# Side-chain variants of a minibinder for an acyl carrier protein

The target is an acyl carrier protein from Actinomycetes.

Target sequence: MTSDGTLTARLTRIWESALGLDDIEPSENFLDLGGDSMTATTVIAGIRGEFGVALPLRALFDHPTVAELAEVVAAARPSAVAAGSALKEDR

Starting binder sequence: PSRRERARAGAIELLLDLMEEYGETDPAFARRLLEVARRRGMPEEIIEEARRRPPREWARFIRRRLRELAAQ

Backbone model:
């Protein structure tokens, strides 16, 4: 049970769309791929829309590869299991 | 213009936006951003002039200097 396979692929597509590139490797650095403020903002908005995770712009500088950023997103995602557990406590 | 030259220009603009956003609240991060800008081709003279100013002023100052160079 890992989120890496689909999460990494979905994040790669967000990056490719924002940067106008194909075939981004998960180890390639956002700045080296030509990332700028507009594309960085687009990626952050895409992550929020796709995963419900709000990241600050500096996150792309601190975790500048798809592989690194995917781990941050996975750790920050709200869990459906956690939400269900909260409802159970009423009983 | 090569892909590398395009990437270098885009990286400088991102670094300046981050300096503007964080220069007041996280000056240590702003200093890291300035160092990365140096390594990505920012002229040394501009780096040294910026260092004489507080980090909150760096993005505006550097943009002005780069605009002046481009207008030659």
């Amino acid at each position: 049970m890992t989120s890496d396979g689909t999460l990494t692929a979905r994040l790669t597509r967000i990056w490719e769309s924002a940067l106008g590139l194909d075939d981004i490797e998960p180890s390639e650095n956002f700045l080296d791929l030509g990332g700028d403020s507009m594309t960085a903002t687009t990626v952050i908005a895409g992550i929020r829309g796709e995963f419900g995770v709000a990241l600050p712009l500096r996150a792309l500088f601190d975790h500048p590869t798809v592989a690194e950023l995917a781990e941050v997103v996975a750790a920050a995602r709200p869990s459906a299991v956690a939400a269900g557990s909260a409802l159970k406590e009423d009983r | 213009p090569s892909r590398r030259e395009r990437a270098r220009a885009g990286a400088i603009e991102l670094l300046l936006d981050l300096m503007e956003e964080y220069g007041e609240t996280d000056p240590a991060f702003a200093r890291r951003l300035l160092e990365v800008a140096r390594r990505r081709g920012m002229p040394e003279e501009i780096i040294e002039e910026a260092r004489r100013r507080p980090p909150r002023e760096w993005a505006r100052f550097i943009r002005r200097r780069l605009r002046e160079l481009a207008a030659q």

All structures and outcomes described here are computed predictions, not experimental measurements.

## The binder beside the target's Arg58 and Phe61

Step 1 makes the mutation p.Phe29Asn in helix 2 of the starting binder, and this is predicted to impair binding. The binder's Phe29 rests against the target's Arg58 and Phe61. The variant cannot be placed reliably on the target, so its contacts are unknown, but a short polar amide is presumably a poor substitute for a nonpolar ring. The starting binder remains the template, meaning the best design so far, on which the next mutation is made.

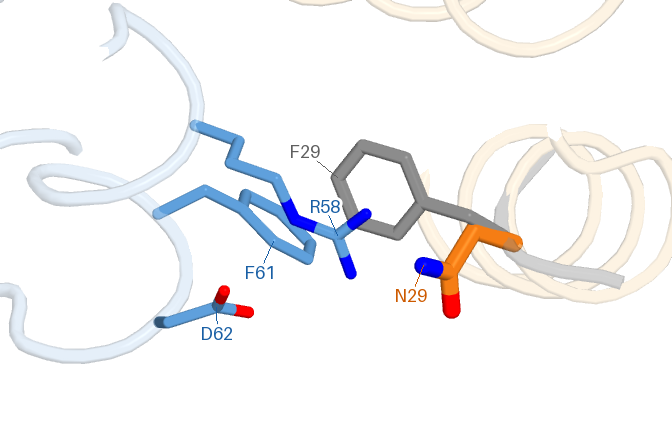
The p.Phe29Asn variant is laid onto the template's pose, with the old side chain in gray, the new one in orange and the target's Arg58, Phe61 and Asp62 in blue. The close-ups each come from a single predicted structure, whose polar contacts are dashed; a bond that most other predictions lack is treated as absent in the text.

Step 2 gives the p.Phe29Gln variant, in which predicted recognition of the target is poorer. Glutamine reaches one methylene group farther than asparagine but ends in the same amide, and again no dependable model of the complex emerges. Extra length apparently cannot make up for polarity beside the target's Phe61. The template keeps Phe29.

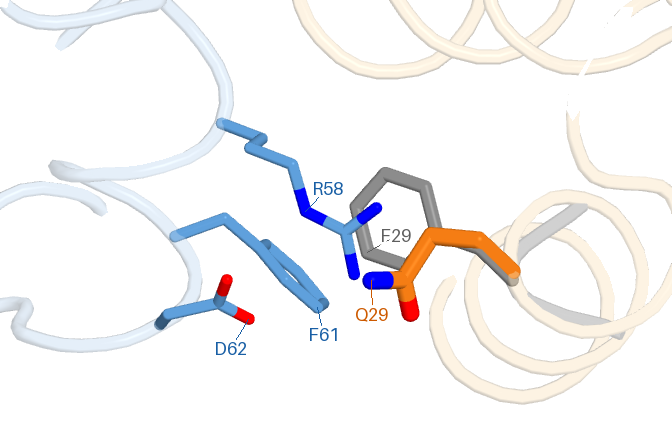
The p.Phe29Gln variant is overlaid on the template's pose beside the target's Arg58, Phe61 and Asp62.

## The face of binder helix 1

Following p.Leu14Ser in step 3, the binder is expected to bind the target more weakly. Its Leu14 lies against the target's Phe30, Leu31 and Asp36. The variant's position on the target is uncertain, but serine is small and polar, and it probably gives up most of that packing. The mutation is set aside.

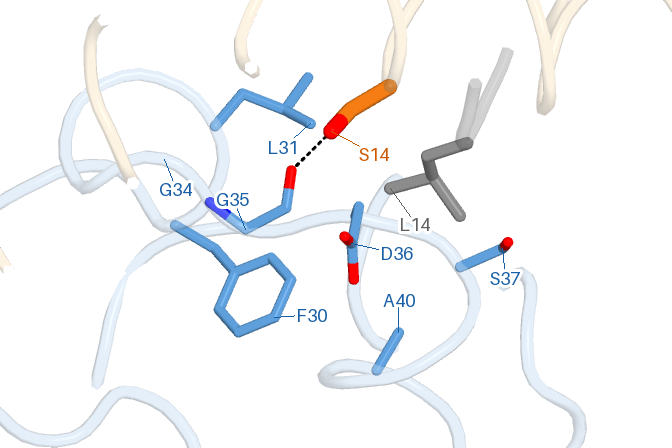
The p.Leu14Ser mutation is shown among target residues including Phe30, Leu31, Asp36, Ser37 and Ala40.

In step 4, p.Leu18Val leaves predicted binding basically where it is. The binder's Leu18 meets the target's Leu57 and Phe61. Valine is shorter but still hydrophobic, which may be enough here, although the complex is modelled too uncertainly to show whether those contacts survive. The template retains Leu18.

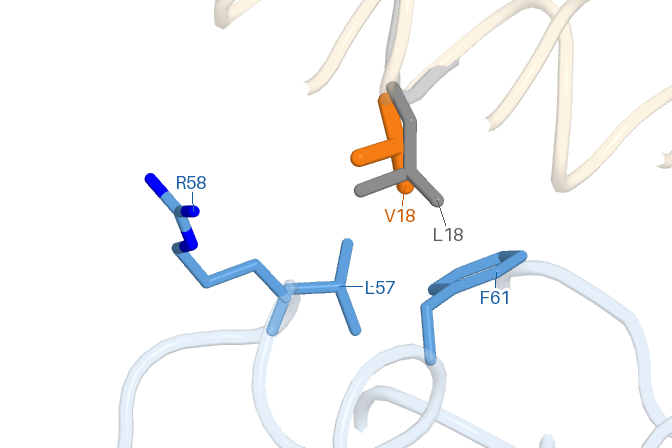
The p.Leu18Val mutation appears with the target's Leu57, Arg58 and Phe61.

Should p.Gly10Arg be made, as in step 5, recognition of the target is predicted to continue much as before. The binder's Gly10 only grazes the target's Gly35 and Asp36. An arginine could in principle pair with that aspartate, but no trustworthy structure supports the idea. An opposite charge nearby does not guarantee a gain, and Gly10 stays.

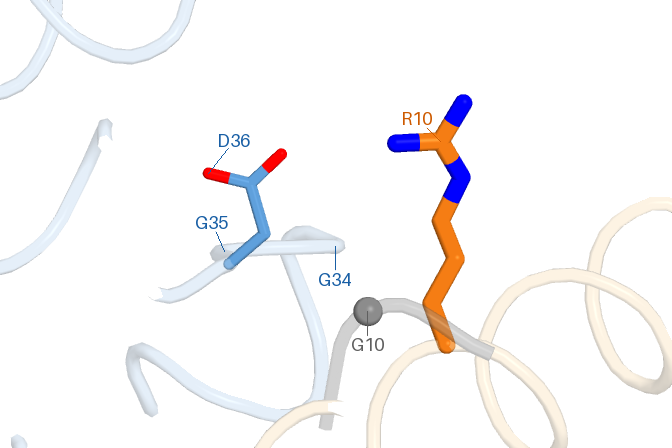
The p.Gly10Arg mutation is drawn near the target's Gly34, Gly35 and Asp36.

In step 6, the p.Leu14Phe variant's affinity for the target is estimated to be far higher than the template's. The binder's Phe14 keeps leucine's contacts with the target's Phe30, Leu31 and Asp36 and extends to Ser37 and Ala40. The binder's Leu18 also comes to rest against the target's Arg58. Together with the serine result, this suggests a broad site that a large nonpolar ring fills well. The variant becomes the template.

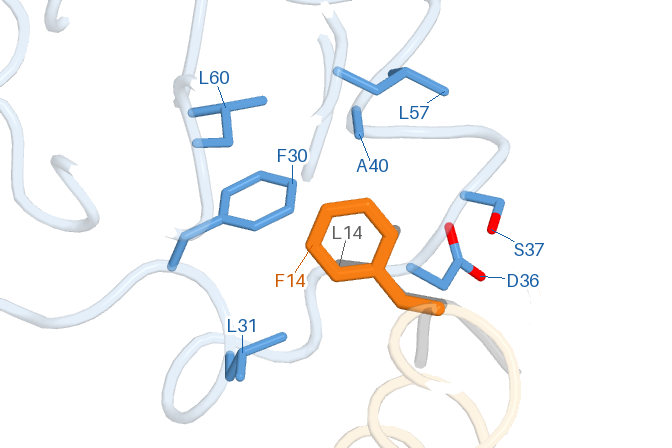
The p.Leu14Phe mutation is shown with the target's Phe30, Leu31, Asp36, Ser37, Ala40, Leu57 and Leu60.

## Binder helix 2 and the target's Phe61

Step 7 introduces p.Phe29Leu, which is predicted to improve binding greatly. The binder's Leu29 touches the target's Arg58 and Phe61, just as the ring does, while the binder's Phe14 loses touch with the target's Phe30. These contacts do not explain the gain. One possibility is that leucine supplies the nonpolar surface the amides lack while fitting more easily than phenylalanine. The template now carries both Phe14 and Leu29.

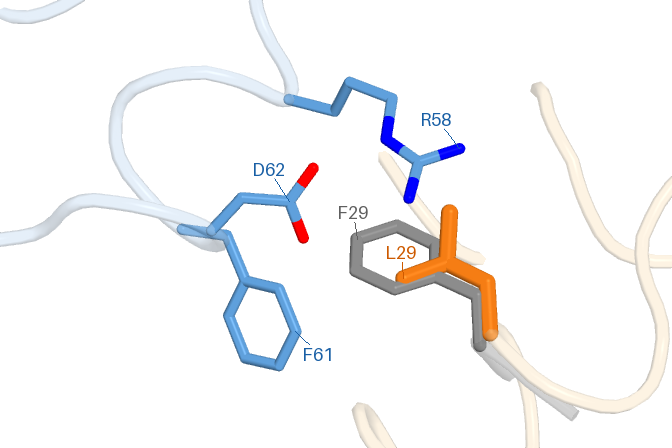
The p.Phe29Leu mutation is seen beside the target's Arg58, Phe61 and Asp62.

In the p.Val36Ile variant of step 8, computed recognition of the target is much poorer. The binder's Val36 sits against the target's Phe61, and isoleucine is larger by just one methylene group. Crowding is a plausible cause, though the variant yields no reliable bound structure in which to check it. The template is unchanged.

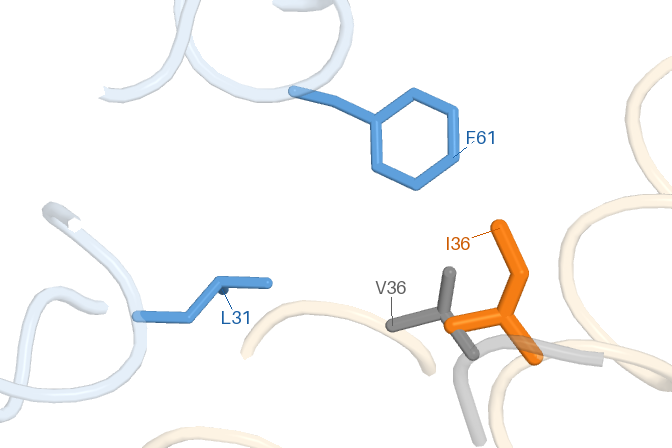
The p.Val36Ile mutation is shown with the target's Leu31 and Phe61.

Following p.Pro27Arg in step 9, the binder is predicted to bind about as strongly as before. Position 27 lies at the start of helix 2, where neither proline nor arginine makes lasting contact with the target. That probably explains why so large a chemical change matters so little. The mutation is not carried forward.

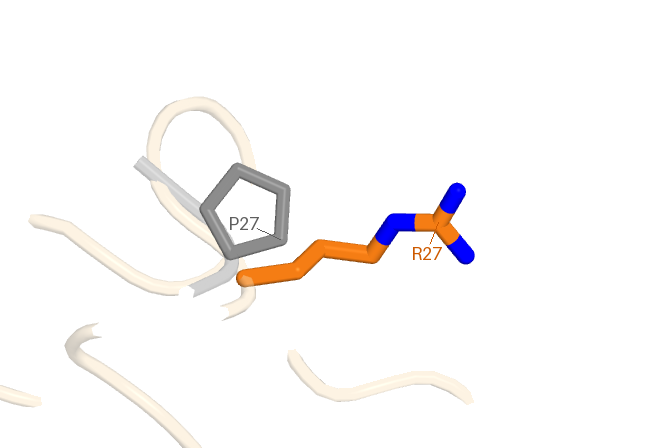
The p.Pro27Arg mutation is shown with no target residue near enough to draw.

In step 10, p.Leu33Phe pushes predicted binding sharply downward. Either side chain at binder position 33 touches the target's Phe61, but with the ring present the binder's Leu29 no longer does. The bulkier residue seems to compete with its neighbor one helical turn away, so a mutation can keep its own contact and still disturb another. The template keeps Leu33.

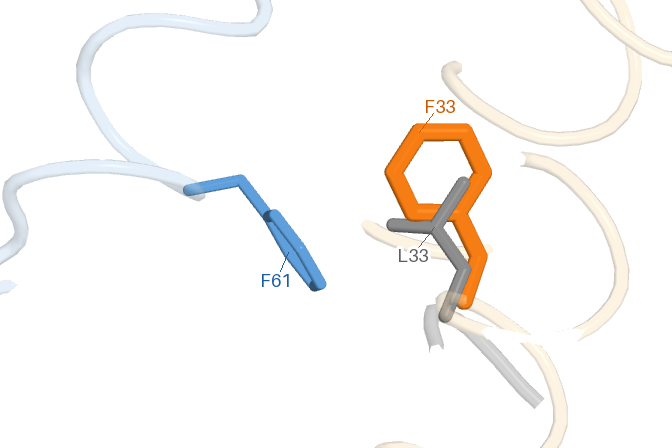
The p.Leu33Phe mutation is drawn next to the target's Phe61.

## Around the target's Leu31 and Asp32

With p.Arg40Glu in step 11, recognition of the target is expected to deteriorate. The binder's Arg40, on helix 2, leans on the target's Leu31 and forms a salt bridge with its Asp32. Glutamate loses both interactions and puts a negative charge near that aspartate. Lost packing and repulsion probably both contribute, and the mutation is dropped.

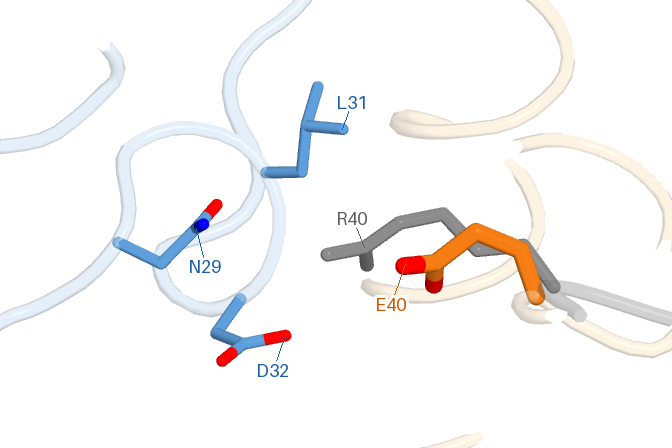
The p.Arg40Glu mutation appears with the target's Asn29, Leu31 and Asp32.

In step 12, the p.Val36Ala variant's estimated affinity is higher than the template's. The binder's Ala36 still reaches the target's Phe61, so the gain comes with no new contact. The order of alanine over valine over isoleucine suggests limited room. Alanine also favors helices more than either of these beta-branched residues, which may help. Ala36 joins the template.

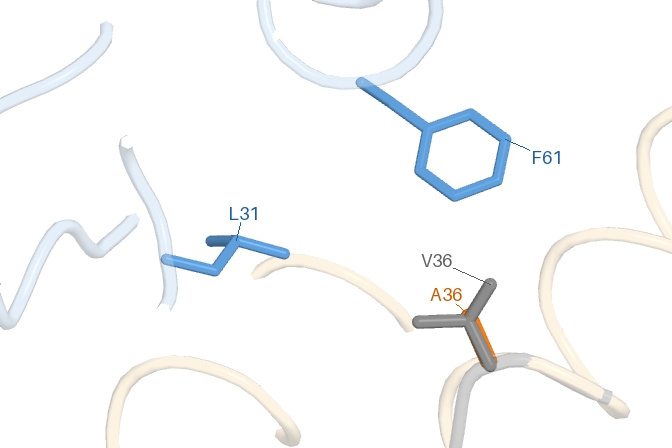
The p.Val36Ala mutation is seen with the target's Leu31 and Phe61.

Step 13 makes p.Arg40Tyr, which is expected to improve binding. The binder's Tyr40 gives up arginine's salt bridge, but it lies against the target's Leu31 and Asp32 and forms hydrogen bonds with its Asn29 and Asp32. Meanwhile, the binder's Arg39 takes up a salt bridge with the target's Asp32. The likely benefit is that tyrosine adds packing and hydrogen bonding while a neighbor preserves the charge pairing. This variant becomes the template.

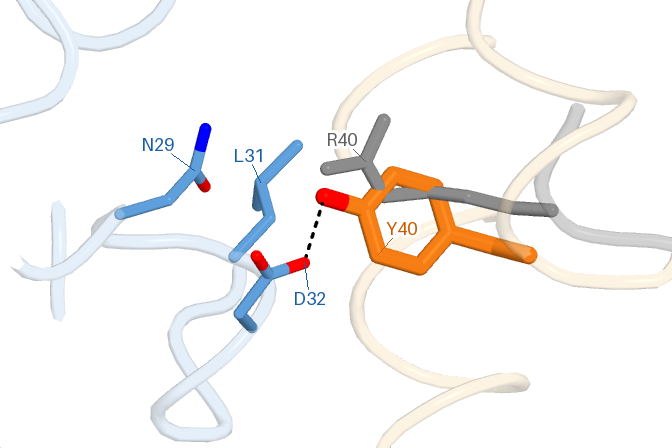
The p.Arg40Tyr mutation is shown beside the target's Asn29, Leu31 and Asp32.

In the p.Arg39Lys variant of step 14, predicted recognition of the target is essentially intact. Lysine at this helix 2 position maintains the salt bridge with the target's Asp32, although the binder's Tyr40 stops packing against that residue. Either positive side chain appears to serve, and the template retains Arg39.

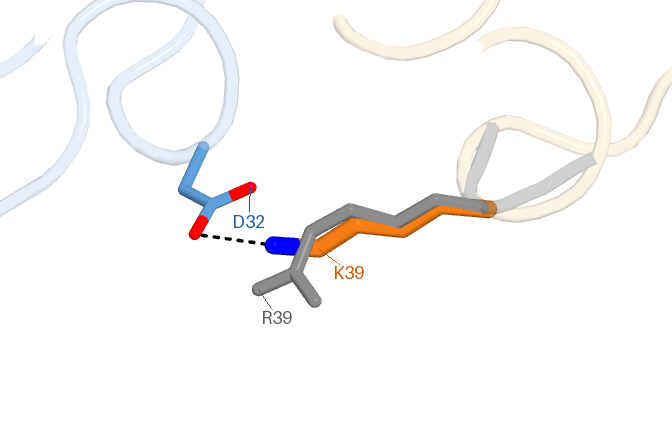
The p.Arg39Lys mutation is drawn with the target's Asp32.

Following p.Ala11Arg in step 15, the binder is predicted to bind far more weakly. Its Ala11, on helix 1, nestles against the target's Leu31. Arginine keeps that contact and adds hydrogen bonds to the backbone of the target's Leu31 and Asp32, so the contacts alone do not account for the loss. Fitting a long, charged side chain into the place of a methyl group may cost more than those bonds return. Ala11 stays.

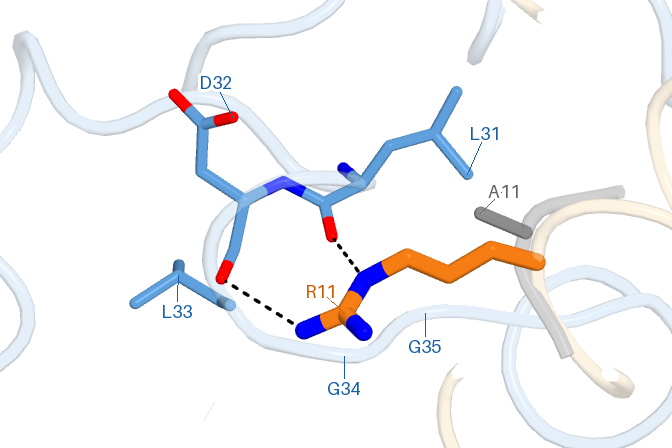
The p.Ala11Arg mutation is shown along the target's Leu31, Asp32, Leu33, Gly34 and Gly35.

## Near the target's Arg58 and Asp62

In step 16, p.Leu29Arg drives predicted binding steeply downward. The binder's Arg29 gains a salt bridge with the target's Asp62, but it loses leucine's contact with the target's Phe61 and lies against the like-charged Arg58. That target arginine gains a hydrogen bond with the binder's Tyr22 and is no longer close to the binder's Arg32, yet it loses its salt bridge to the binder's Asp26. The lost packing and disturbed charge pairing seem to outweigh the gains, and the template keeps Leu29.

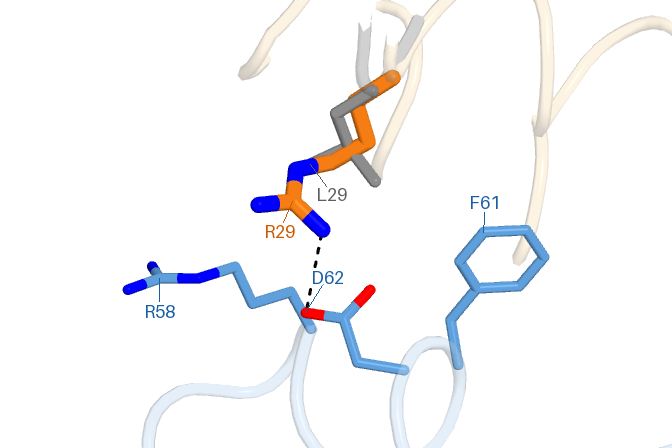
The p.Leu29Arg mutation appears with the target's Arg58, Phe61 and Asp62.

## The whole interface

The best design is the template from step 13, which combines p.Leu14Phe, p.Phe29Leu, p.Val36Ala and p.Arg40Tyr. Its interface is modelled with confidence, and its predicted binding is far better than that of the starting binder.

Final binder sequence: PSRRERARAGAIEFLLDLMEEYGETDPALARRLLEAARRYGMPEEIIEEARRRPPREWARFIRRRLRELAAQ

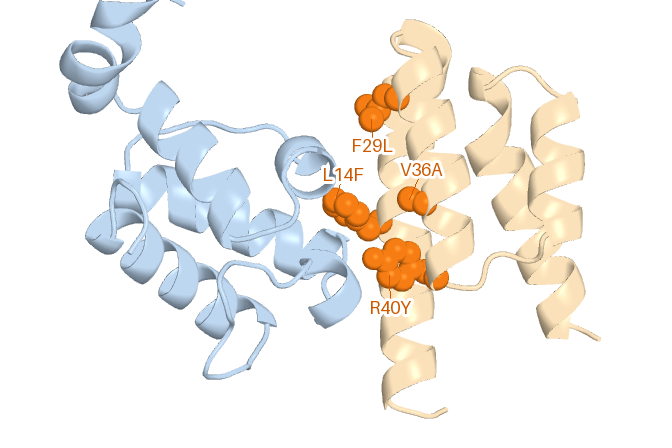
The final complex is shown with the target in pale blue, the binder in pale orange and the side chains that differ from the start as orange spheres.

The predictions favor a closely fitted nonpolar surface over the target's Leu31 and Phe61. On binder helix 1, this means a large aromatic residue at position 14, alanine rather than arginine at 11, and hydrophobic residues at 15 and 18. On helix 2, leucines at 29 and 33 and a small alanine at 36 gather around the target's Phe61.

Around this core, the predictions favor tyrosine at binder position 40 and accept either arginine or lysine at 39, facing the target's Asp32. The final model also pairs the binder's Asp17, Tyr22, Asp26 and Arg32 with the target's Ser37, Arg58, Arg58 and Asp62, respectively, although no step mutates those binder positions.

The predictions disfavor polar or charged residues at binder position 29, a small polar residue at 14, a negative charge at 40, and added bulk at 11, 33 or 36. New hydrogen bonds and salt bridges appear to help only when the nonpolar fit is preserved.